Side-chain replacements in a minibinder for NrdR

The target is the transcriptional repressor NrdR.

Target sequence: MRCPYCGNVETTVVETRESDEGDAVRRRRRCSACDKRFTTYERAELAMPAVVKKNGDRREFDREKLRASMTLALRKRNVSVDLIDAAIARIEDKVFTSGASEMSTSRIGEMVMRELKRLDKVAYVRFASVYREFEDIDAFSKLIQEI

Starting binder sequence: GLFMEVVKTLIEIVKEYKRKSDNASSKKEKIRILEKAIDYFQDILGDIKGNEGQKELLRTLIEILRRRVERVRNA

Folding the sequences together gives this model.
Amino acid sequence: MRCPYCGNVETTVVETRESDEGDAVRRRRRCSACDKRFTTYERAELAMPAVVKKNGDRREFDREKLRASMTLALRKRNVSVDLIDAAIARIEDKVFTSGASEMSTSRIGEMVMRELKRLDKVAYVRFASVYREFEDIDAFSKLIQEI
Amino acid sequence: GLFMEVVKTLIEIVKEYKRKSDNASSKKEKIRILEKAIDYFQDILGDIKGNEGQKELLRTLIEILRRRVERVRNA
Repeated sequence: MRCPYCGNVETTVVETRESDEGDAVRRRRRCSACDKRFTTYERAELAMPAVVKKNGDRREFDREKLRASMTLALRKRNVSVDLIDAAIARIEDKVFTSGASEMSTSRIGEMVMRELKRLDKVAYVRFASVYREFEDIDAFSKLIQEI
Repeated sequence: GLFMEVVKTLIEIVKEYKRKSDNASSKKEKIRILEKAIDYFQDILGDIKGNEGQKELLRTLIEILRRRVERVRNA
């Protein structure tokens, strides 16, 4: 591992610890040239699953499409960028760790709806209303009487 | 199912905005809160394609909120 301060290629591990969740290895390293210390993390690199649409079309997973979809659902809402980024990171992590070679757009859509419901009820409804078609409206007449 | 969860969430949103409006200190603020909810539901209605059941639900909720605005104006 190259030293990030001086570019020397010879650094030594002086400490290794496993993360609390066991999914990463934290290492403390020392540069043999400048004697500075720095921390590195090792984590399994997983290929992202292909995204499969209902019609069978296959696409690469696209983080920017995910961000655009969530940003659109949250437009005009007071939800911080930090909360949105954390939600995106959670979805990506679930997709990464699924171990699947393929994942349906329906499965990804469910992850997005779960995160949006946590972030903002209006954004959740906006996304869910576009995501699925529903046919039976008679049931809501009774629920509306409660309003 | 997902449809019923969406319906229940919409009802929760309406109830929340009605409660906020009722607790507001002025007539002007009561109306502003209700009109904000109407604006959100109109935006969602404009996004929907091909689902007439969801559209009719949203139109009904918007009308309920509009009638409440009129009651506040006339109070």

Every structure and outcome here is a computed prediction, and none comes from a measurement.

Problem: What does Thr60Gln, in the binder's third helix, do to the starting design?

Solution: Predicted affinity is higher, and this candidate becomes the current lead. Both side chains rest on target Ile144, so the benefit may be indirect: binder Tyr17 gains a hydrogen bond to target Arg77, and binder Tyr40 to the backbone of target Lys76.

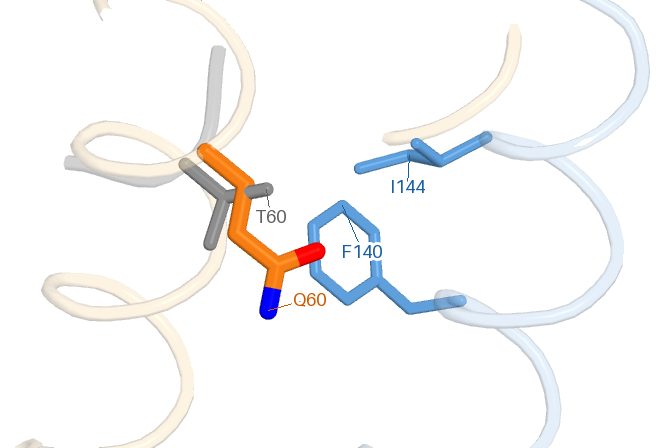
Thr60Gln, with the old side chain gray, the new one orange, and target Phe140 and Ile144 blue. Throughout, dashed lines are the polar contacts of just the one model drawn; the text follows the consensus of the predictions, so the two can differ.

Problem: How does the lead respond to Ile44Val in helix 2, with Glu56Asn and Ile64Val in helix 3?

Solution: Predicted affinity is far lower, and the binder cannot be placed reliably. In the lead, Ile44 meets target Arg126 and Ile64 meets target Ile144, while Glu56 only grazes target Ile137. The shorter valines may loosen that packing.

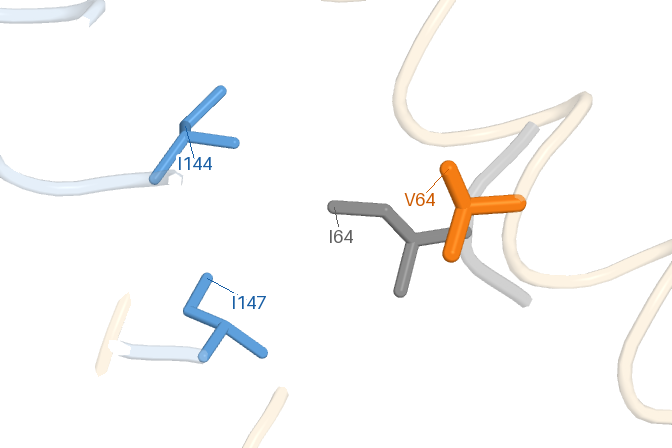
Ile64Val laid onto the earlier pose, beside target Ile144 and Ile147.

Problem: What follows from Leu10Ala in helix 1, with Gly53Ser and Leu57Val in helix 3?

Solution: The candidate has higher predicted affinity, and all three replacements carry forward. The binder's smaller Ala10 and Val57 still reach target Val125 and Phe140, respectively. Where glycine hardly made contact, serine lies against target Phe134 and hydrogen-bonds to its backbone. That bond may help, though its share is not isolated.

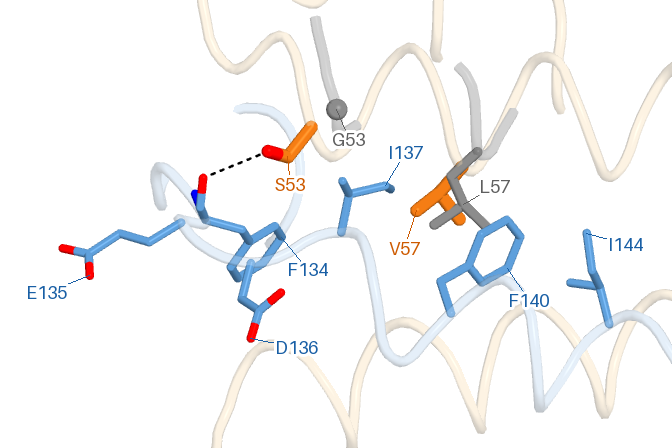
Gly53Ser and Leu57Val with target Phe134, Ile137, Phe140 and Ile144.

Problem: What happens with Phe3Ala and Ile13Val, both in helix 1?

Solution: Predicted affinity is about the same, so the lead stays. Alanine keeps the ring's contact with target Phe134 but loses target Asp136 and Ile137, while valine still meets target Lys121 and Val122. New packing by binder Met4, Val7 and Ile11 may compensate.

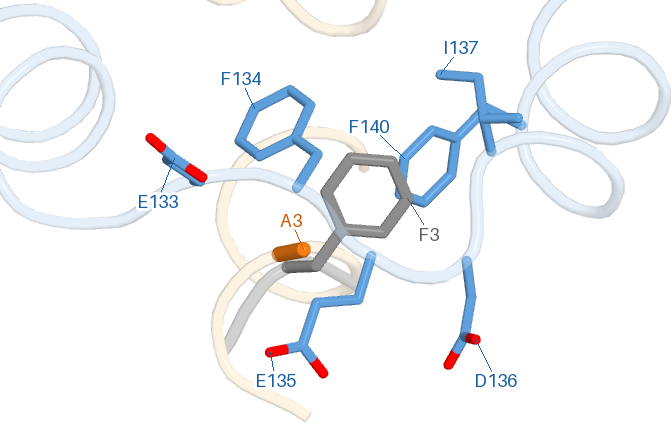
Phe3Ala with target Phe134, Asp136, Ile137 and Phe140.

Problem: How do Leu2Ile and Ile13Met in helix 1 fare alongside Ile48Leu, in the loop after helix 2?

Solution: They give far lower predicted affinity. Binder residue 2 leaves target Arg132 and Phe134 for target Glu110, keeping target Met113. Methionine preserves the contacts of binder position 13, and the loop leucine adds target Val130, so Leu2Ile is a plausible cause.

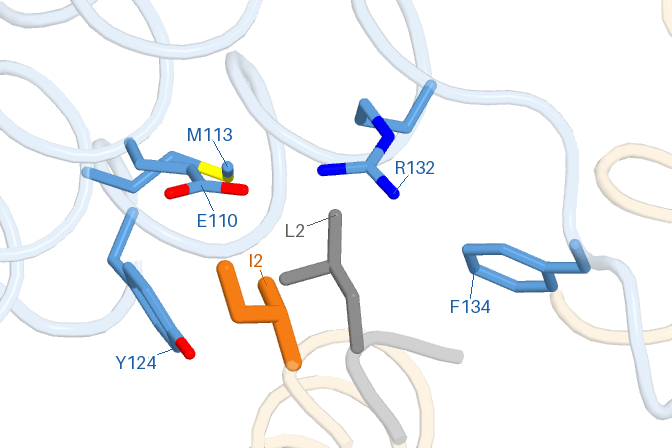
Leu2Ile with target Glu110, Met113, Arg132 and Phe134.

Problem: What is the effect of pairing Phe3Val with Ile48Phe?

Solution: Predicted affinity is far lower than the lead's. Valine stays on target Phe134 but exchanges target Asp136 and Ile137 for Glu135. The new loop ring reaches target Phe134, yet binder Asn51 and Gln54 lose hydrogen bonds to target Ser129, suggesting that its bulk disturbs the loop.

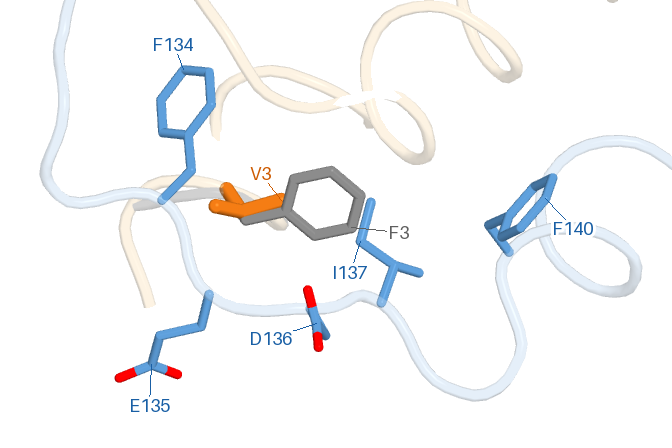
Phe3Val with target Phe134, Glu135, Asp136 and Ile137.

Problem: Where do Ile11Asp and Tyr17Ala in helix 1, plus Gln60Met, leave the design?

Solution: It has far lower predicted affinity. None of the new side chains holds a steady contact. Previously, binder Ile11 covered target Leu143 and Ile147, binder Gln60 met target Phe140 and Ile144, and binder Tyr17 brushed target Arg77. A charged aspartate probably suits that hydrophobic surface poorly.

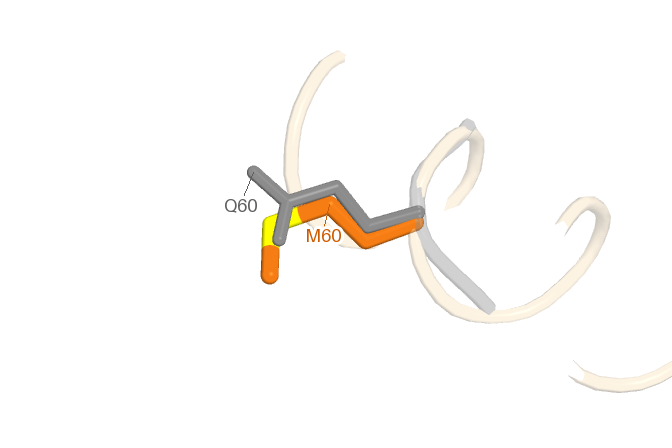
Gln60Met, with the old binder laid onto the new pose and no target residue near enough to draw.

Problem: What comes of Glu5Val and Ile11Gly in helix 1?

Solution: Predicted affinity is far lower, with no dependable model of the complex. Binder Glu5 only skimmed target Tyr124, so the glycine is the likelier cause: it removes the side chain that covered target Leu143 and Ile147, and it tends to destabilize helices.

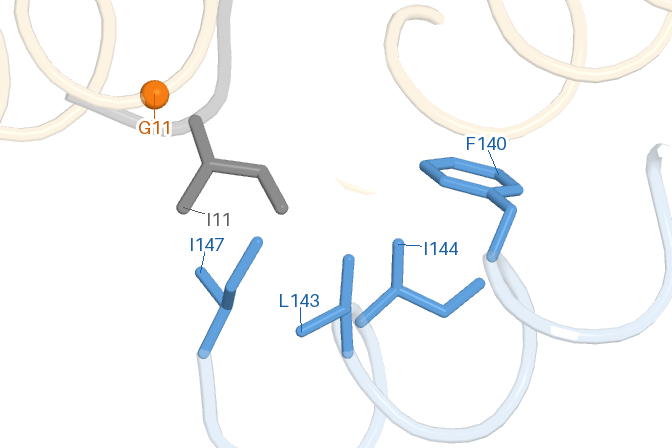
Ile11Gly laid onto the earlier pose, near target Leu143, Ile144 and Ile147.

Problem: How does a candidate with Ala10Ile and Ser53Phe compare?

Solution: Its predicted affinity is far lower, and its placement is uncertain. Phenylalanine lacks the hydroxyl that serine can offer the backbone of target Phe134, and may crowd that loop. Isoleucine may fit poorly against target Val125, although the equally large leucine was accommodated there earlier.

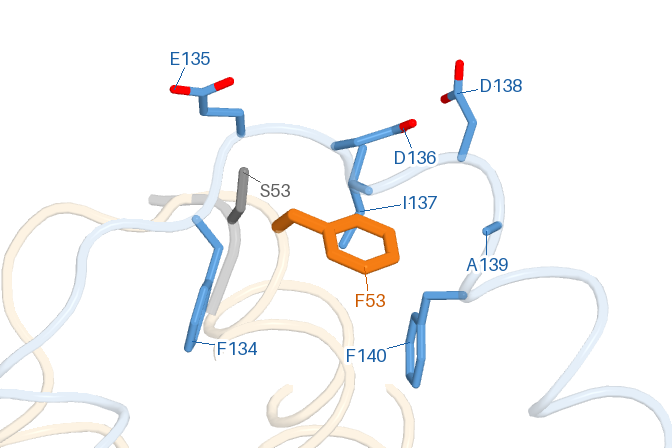
Ser53Phe laid onto the earlier pose, beside the target loop from Phe134 to Phe140.

Problem: What does Ile48Ser do by itself in the binder's loop?

Solution: It lowers predicted affinity. Isoleucine sat against target Ser129, which the small polar replacement scarcely reaches. Binder Lys49 gains a backbone hydrogen bond there, but binder Asn51 and Gln54 lose their bonds to that residue. Isoleucine may therefore help position its polar neighbors.

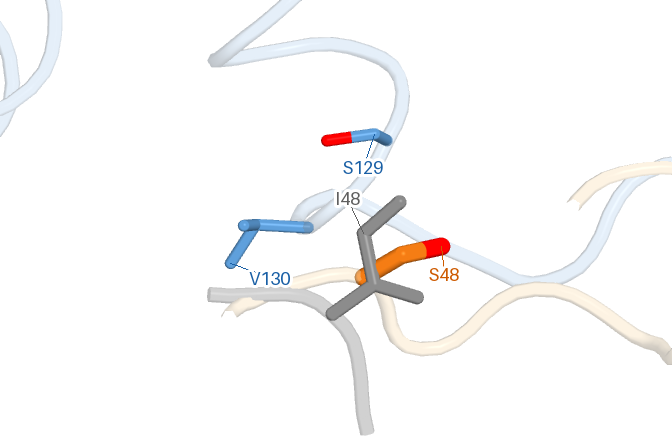
Ile48Ser with target Ser129 and Val130.

Problem: What results from Phe3Ser and Ile11Leu, together with Asn51Val in the loop?

Solution: Predicted affinity is essentially unchanged, and the lead is kept. Leucine preserves the hydrophobic contact with target Leu143 and Ile147. Serine loses the ring's packing, however, and valine gives up hydrogen bonds to the backbone of target Ser129, Arg132 and Phe134. The contacts do not explain why these losses are tolerated.

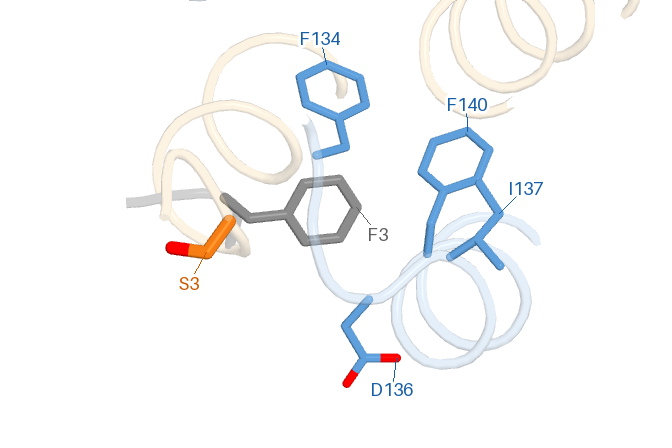
Phe3Ser with target Phe134, Asp136, Ile137 and Phe140.

Problem: How do Glu12Leu in helix 1 and Asp47Glu in helix 2 affect the lead?

Solution: Predicted affinity is far higher, making this candidate the current lead. Leucine gives up a salt bridge to target Lys121. The longer glutamate keeps the bridges to target Arg75 and Arg126 and also reaches target Val130. Elsewhere, binder Phe3 takes up contact with target Phe140 as binder Val7 and Gln60 release it. The acid's extra reach may help, but neither replacement is tested alone.

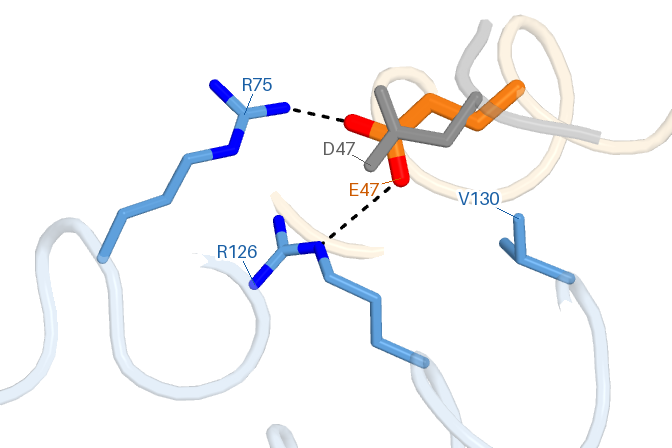
Asp47Glu with target Arg75, Arg126 and Val130.

Problem: What happens when Gln60Thr restores the starting residue in this lead?

Solution: The result is far lower predicted affinity. Threonine touches target Phe140 as well as Ile144, so its own contacts do not explain the drop. The cause may lie elsewhere, as binder Phe3 and Glu56 come away from target Phe140. Glutamine is favored over threonine in both backgrounds.

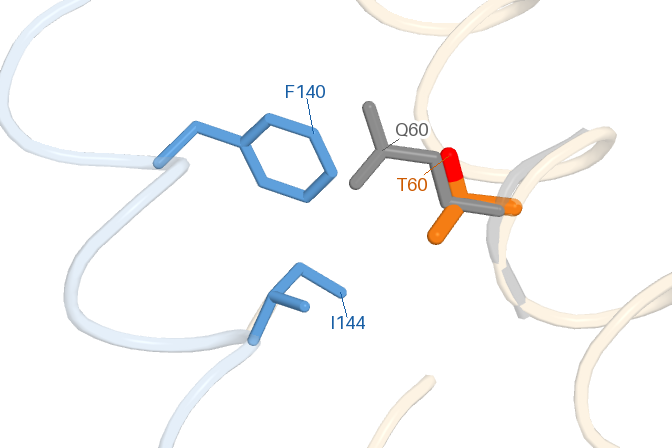
Gln60Thr with target Phe140 and Ile144.

Problem: What do Leu2Trp and Thr9Phe do in helix 1?

Solution: Together they make predicted affinity far lower. Tryptophan gains target Ala128 and Glu133 but loses target Met113, while phenylalanine trades target Val125 for Lys117. Binder Val6 also loses target Val125, suggesting that the large rings keep the helix from seating closely.

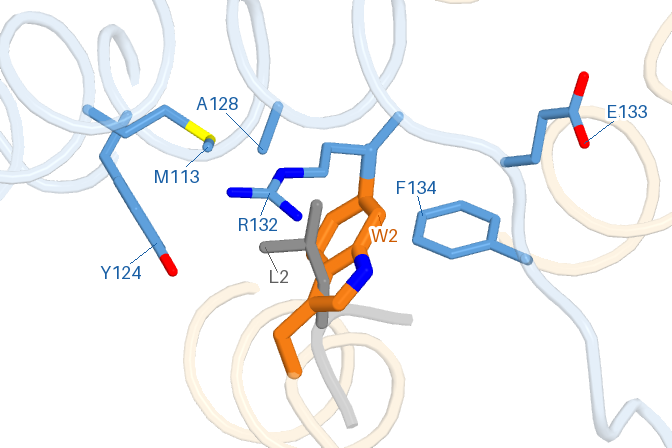
Leu2Trp with target Met113, Ala128, Arg132, Glu133 and Phe134.

Problem: How does Leu2Ile fare on its own?

Solution: Predicted affinity is far lower. Leucine spans target Met113, Arg132 and Phe134, whereas isoleucine retains only the methionine. The two are equal in size and both hydrophobic, so shape probably matters: branching next to the backbone seems to put the target loop out of reach.

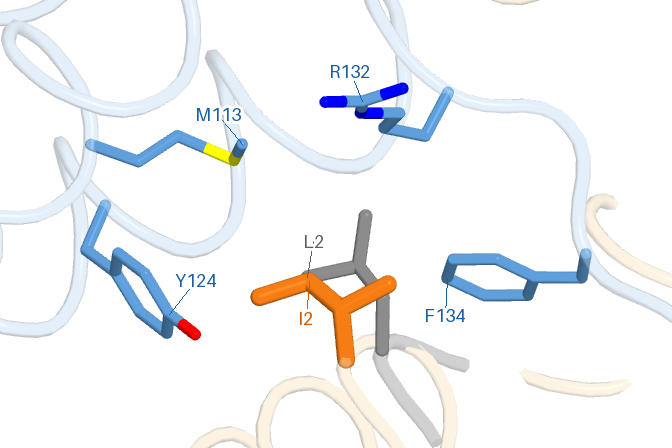
Leu2Ile with target Met113, Tyr124, Arg132 and Phe134.

Problem: What is the outcome of Asp43Glu in helix 2 with Asn51Gly?

Solution: This candidate's predicted affinity is lower. Glutamate keeps the salt bridge to target Lys76 and also pairs with target Arg126, but glycine loses the hydrogen bonds to the backbone of target Ser129 and Arg132. An earlier candidate with valine tolerated that loss, so glycine's flexibility or the longer acid may be responsible.

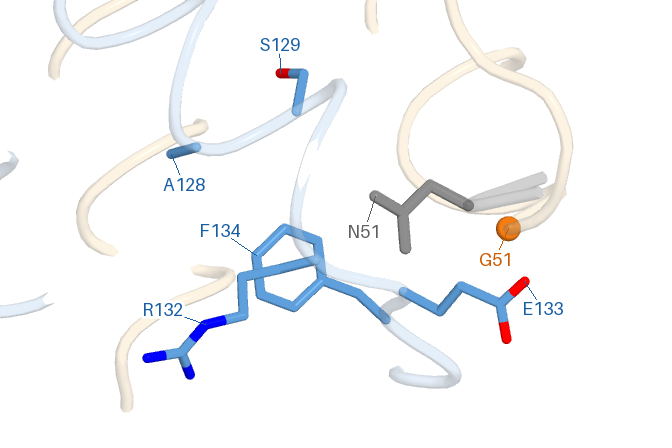
Asn51Gly with target Ser129, Arg132 and Phe134.

Problem: How does the lead take Phe3Tyr and Glu5Trp?

Solution: Predicted affinity comes out far lower, and the binder shifts on the target. Tyrosine holds target Phe134 but loses target Ile137 and Phe140, perhaps because its hydroxyl is ill suited to those nonpolar neighbors. Tryptophan, like the glutamate before it, makes only glancing contact.

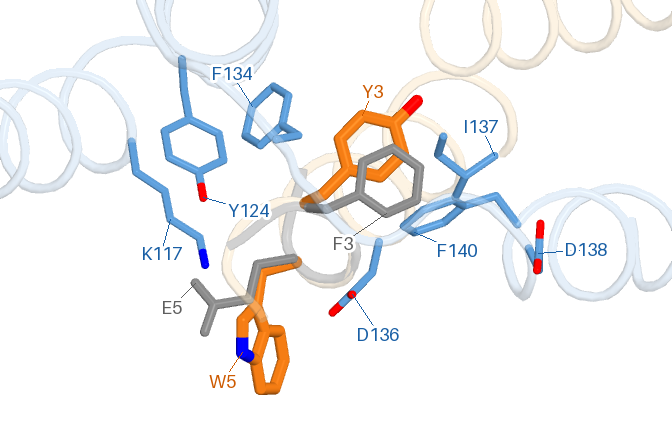
Phe3Tyr and Glu5Trp with target Lys117, Tyr124, Phe134, Ile137 and Phe140.

Problem: What follows from combining Phe3Gln, Asp43Thr and Ile48Val?

Solution: Predicted affinity is far lower, and no trustworthy bound arrangement emerges. The replacements remove the ring on target Phe134, Ile137 and Phe140, neutralize the partner of target Lys76, and shorten the side chain on target Ser129 and Val130. Any of these could contribute.

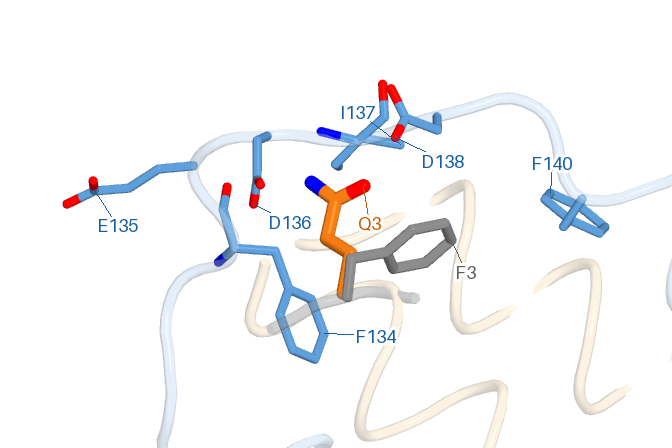
Phe3Gln laid onto the earlier pose, near target Phe134, Ile137 and Phe140.

Problem: What does Phe3Ala alone do to the current lead?

Solution: It leaves predicted affinity far lower. Alanine still touches target Phe134 but cannot reach target Ile137 or Phe140. Candidates with alanine or serine here matched an earlier lead, so context seems to matter. The ring may count for more now that it covers target Phe140, or the accompanying replacements may have masked its loss.

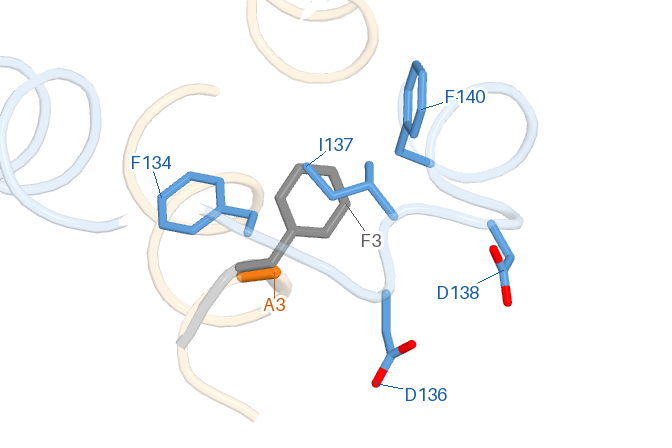
Phe3Ala with target Phe134, Ile137, Asp138 and Phe140.

The best design overall carries Leu10Ala, Glu12Leu, Asp47Glu, Gly53Ser, Leu57Val and Thr60Gln. Its predicted affinity is far higher than the starting design's, and its interface is modelled with confidence.

Final binder sequence: GLFMEVVKTAILIVKEYKRKSDNASSKKEKIRILEKAIDYFQDILGEIKGNESQKEVLRQLIEILRRRVERVRNA

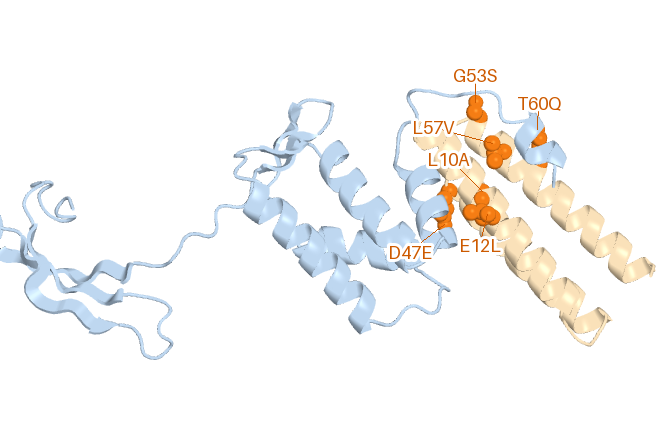
The whole final complex, with the target pale blue, the binder pale orange and the side chains that differ from the start as orange spheres.

Against NrdR, the predictions favor a closely fitted hydrophobic face on helix 1. The clearest preferences are for binder Leu2, spanning target Met113, Arg132 and Phe134, and, in the final background, binder Phe3 on target Phe134, Ile137 and Phe140. Binder position 11 appears to need isoleucine or leucine against target Leu143 and Ile147.

Further along the binder, single replacements support Ile48 beside target Ser129 and Gln60 on target Ile144. Other preferences rest on grouped changes: glutamate at binder position 47 facing target Arg75 and Arg126, which arrives with leucine at binder position 12, and serine at binder position 53, which arrives with the binder's compact Ala10 and Val57.

The predictions argue against isoleucine at binder position 2, serine at 48, threonine at 60 and trimming the final design's Phe3 to alanine. Less certainly, because other replacements accompany them, they disfavor aspartate or glycine at binder position 11, glycine at 51, and large aromatic rings at 2, 9, 48 and 53.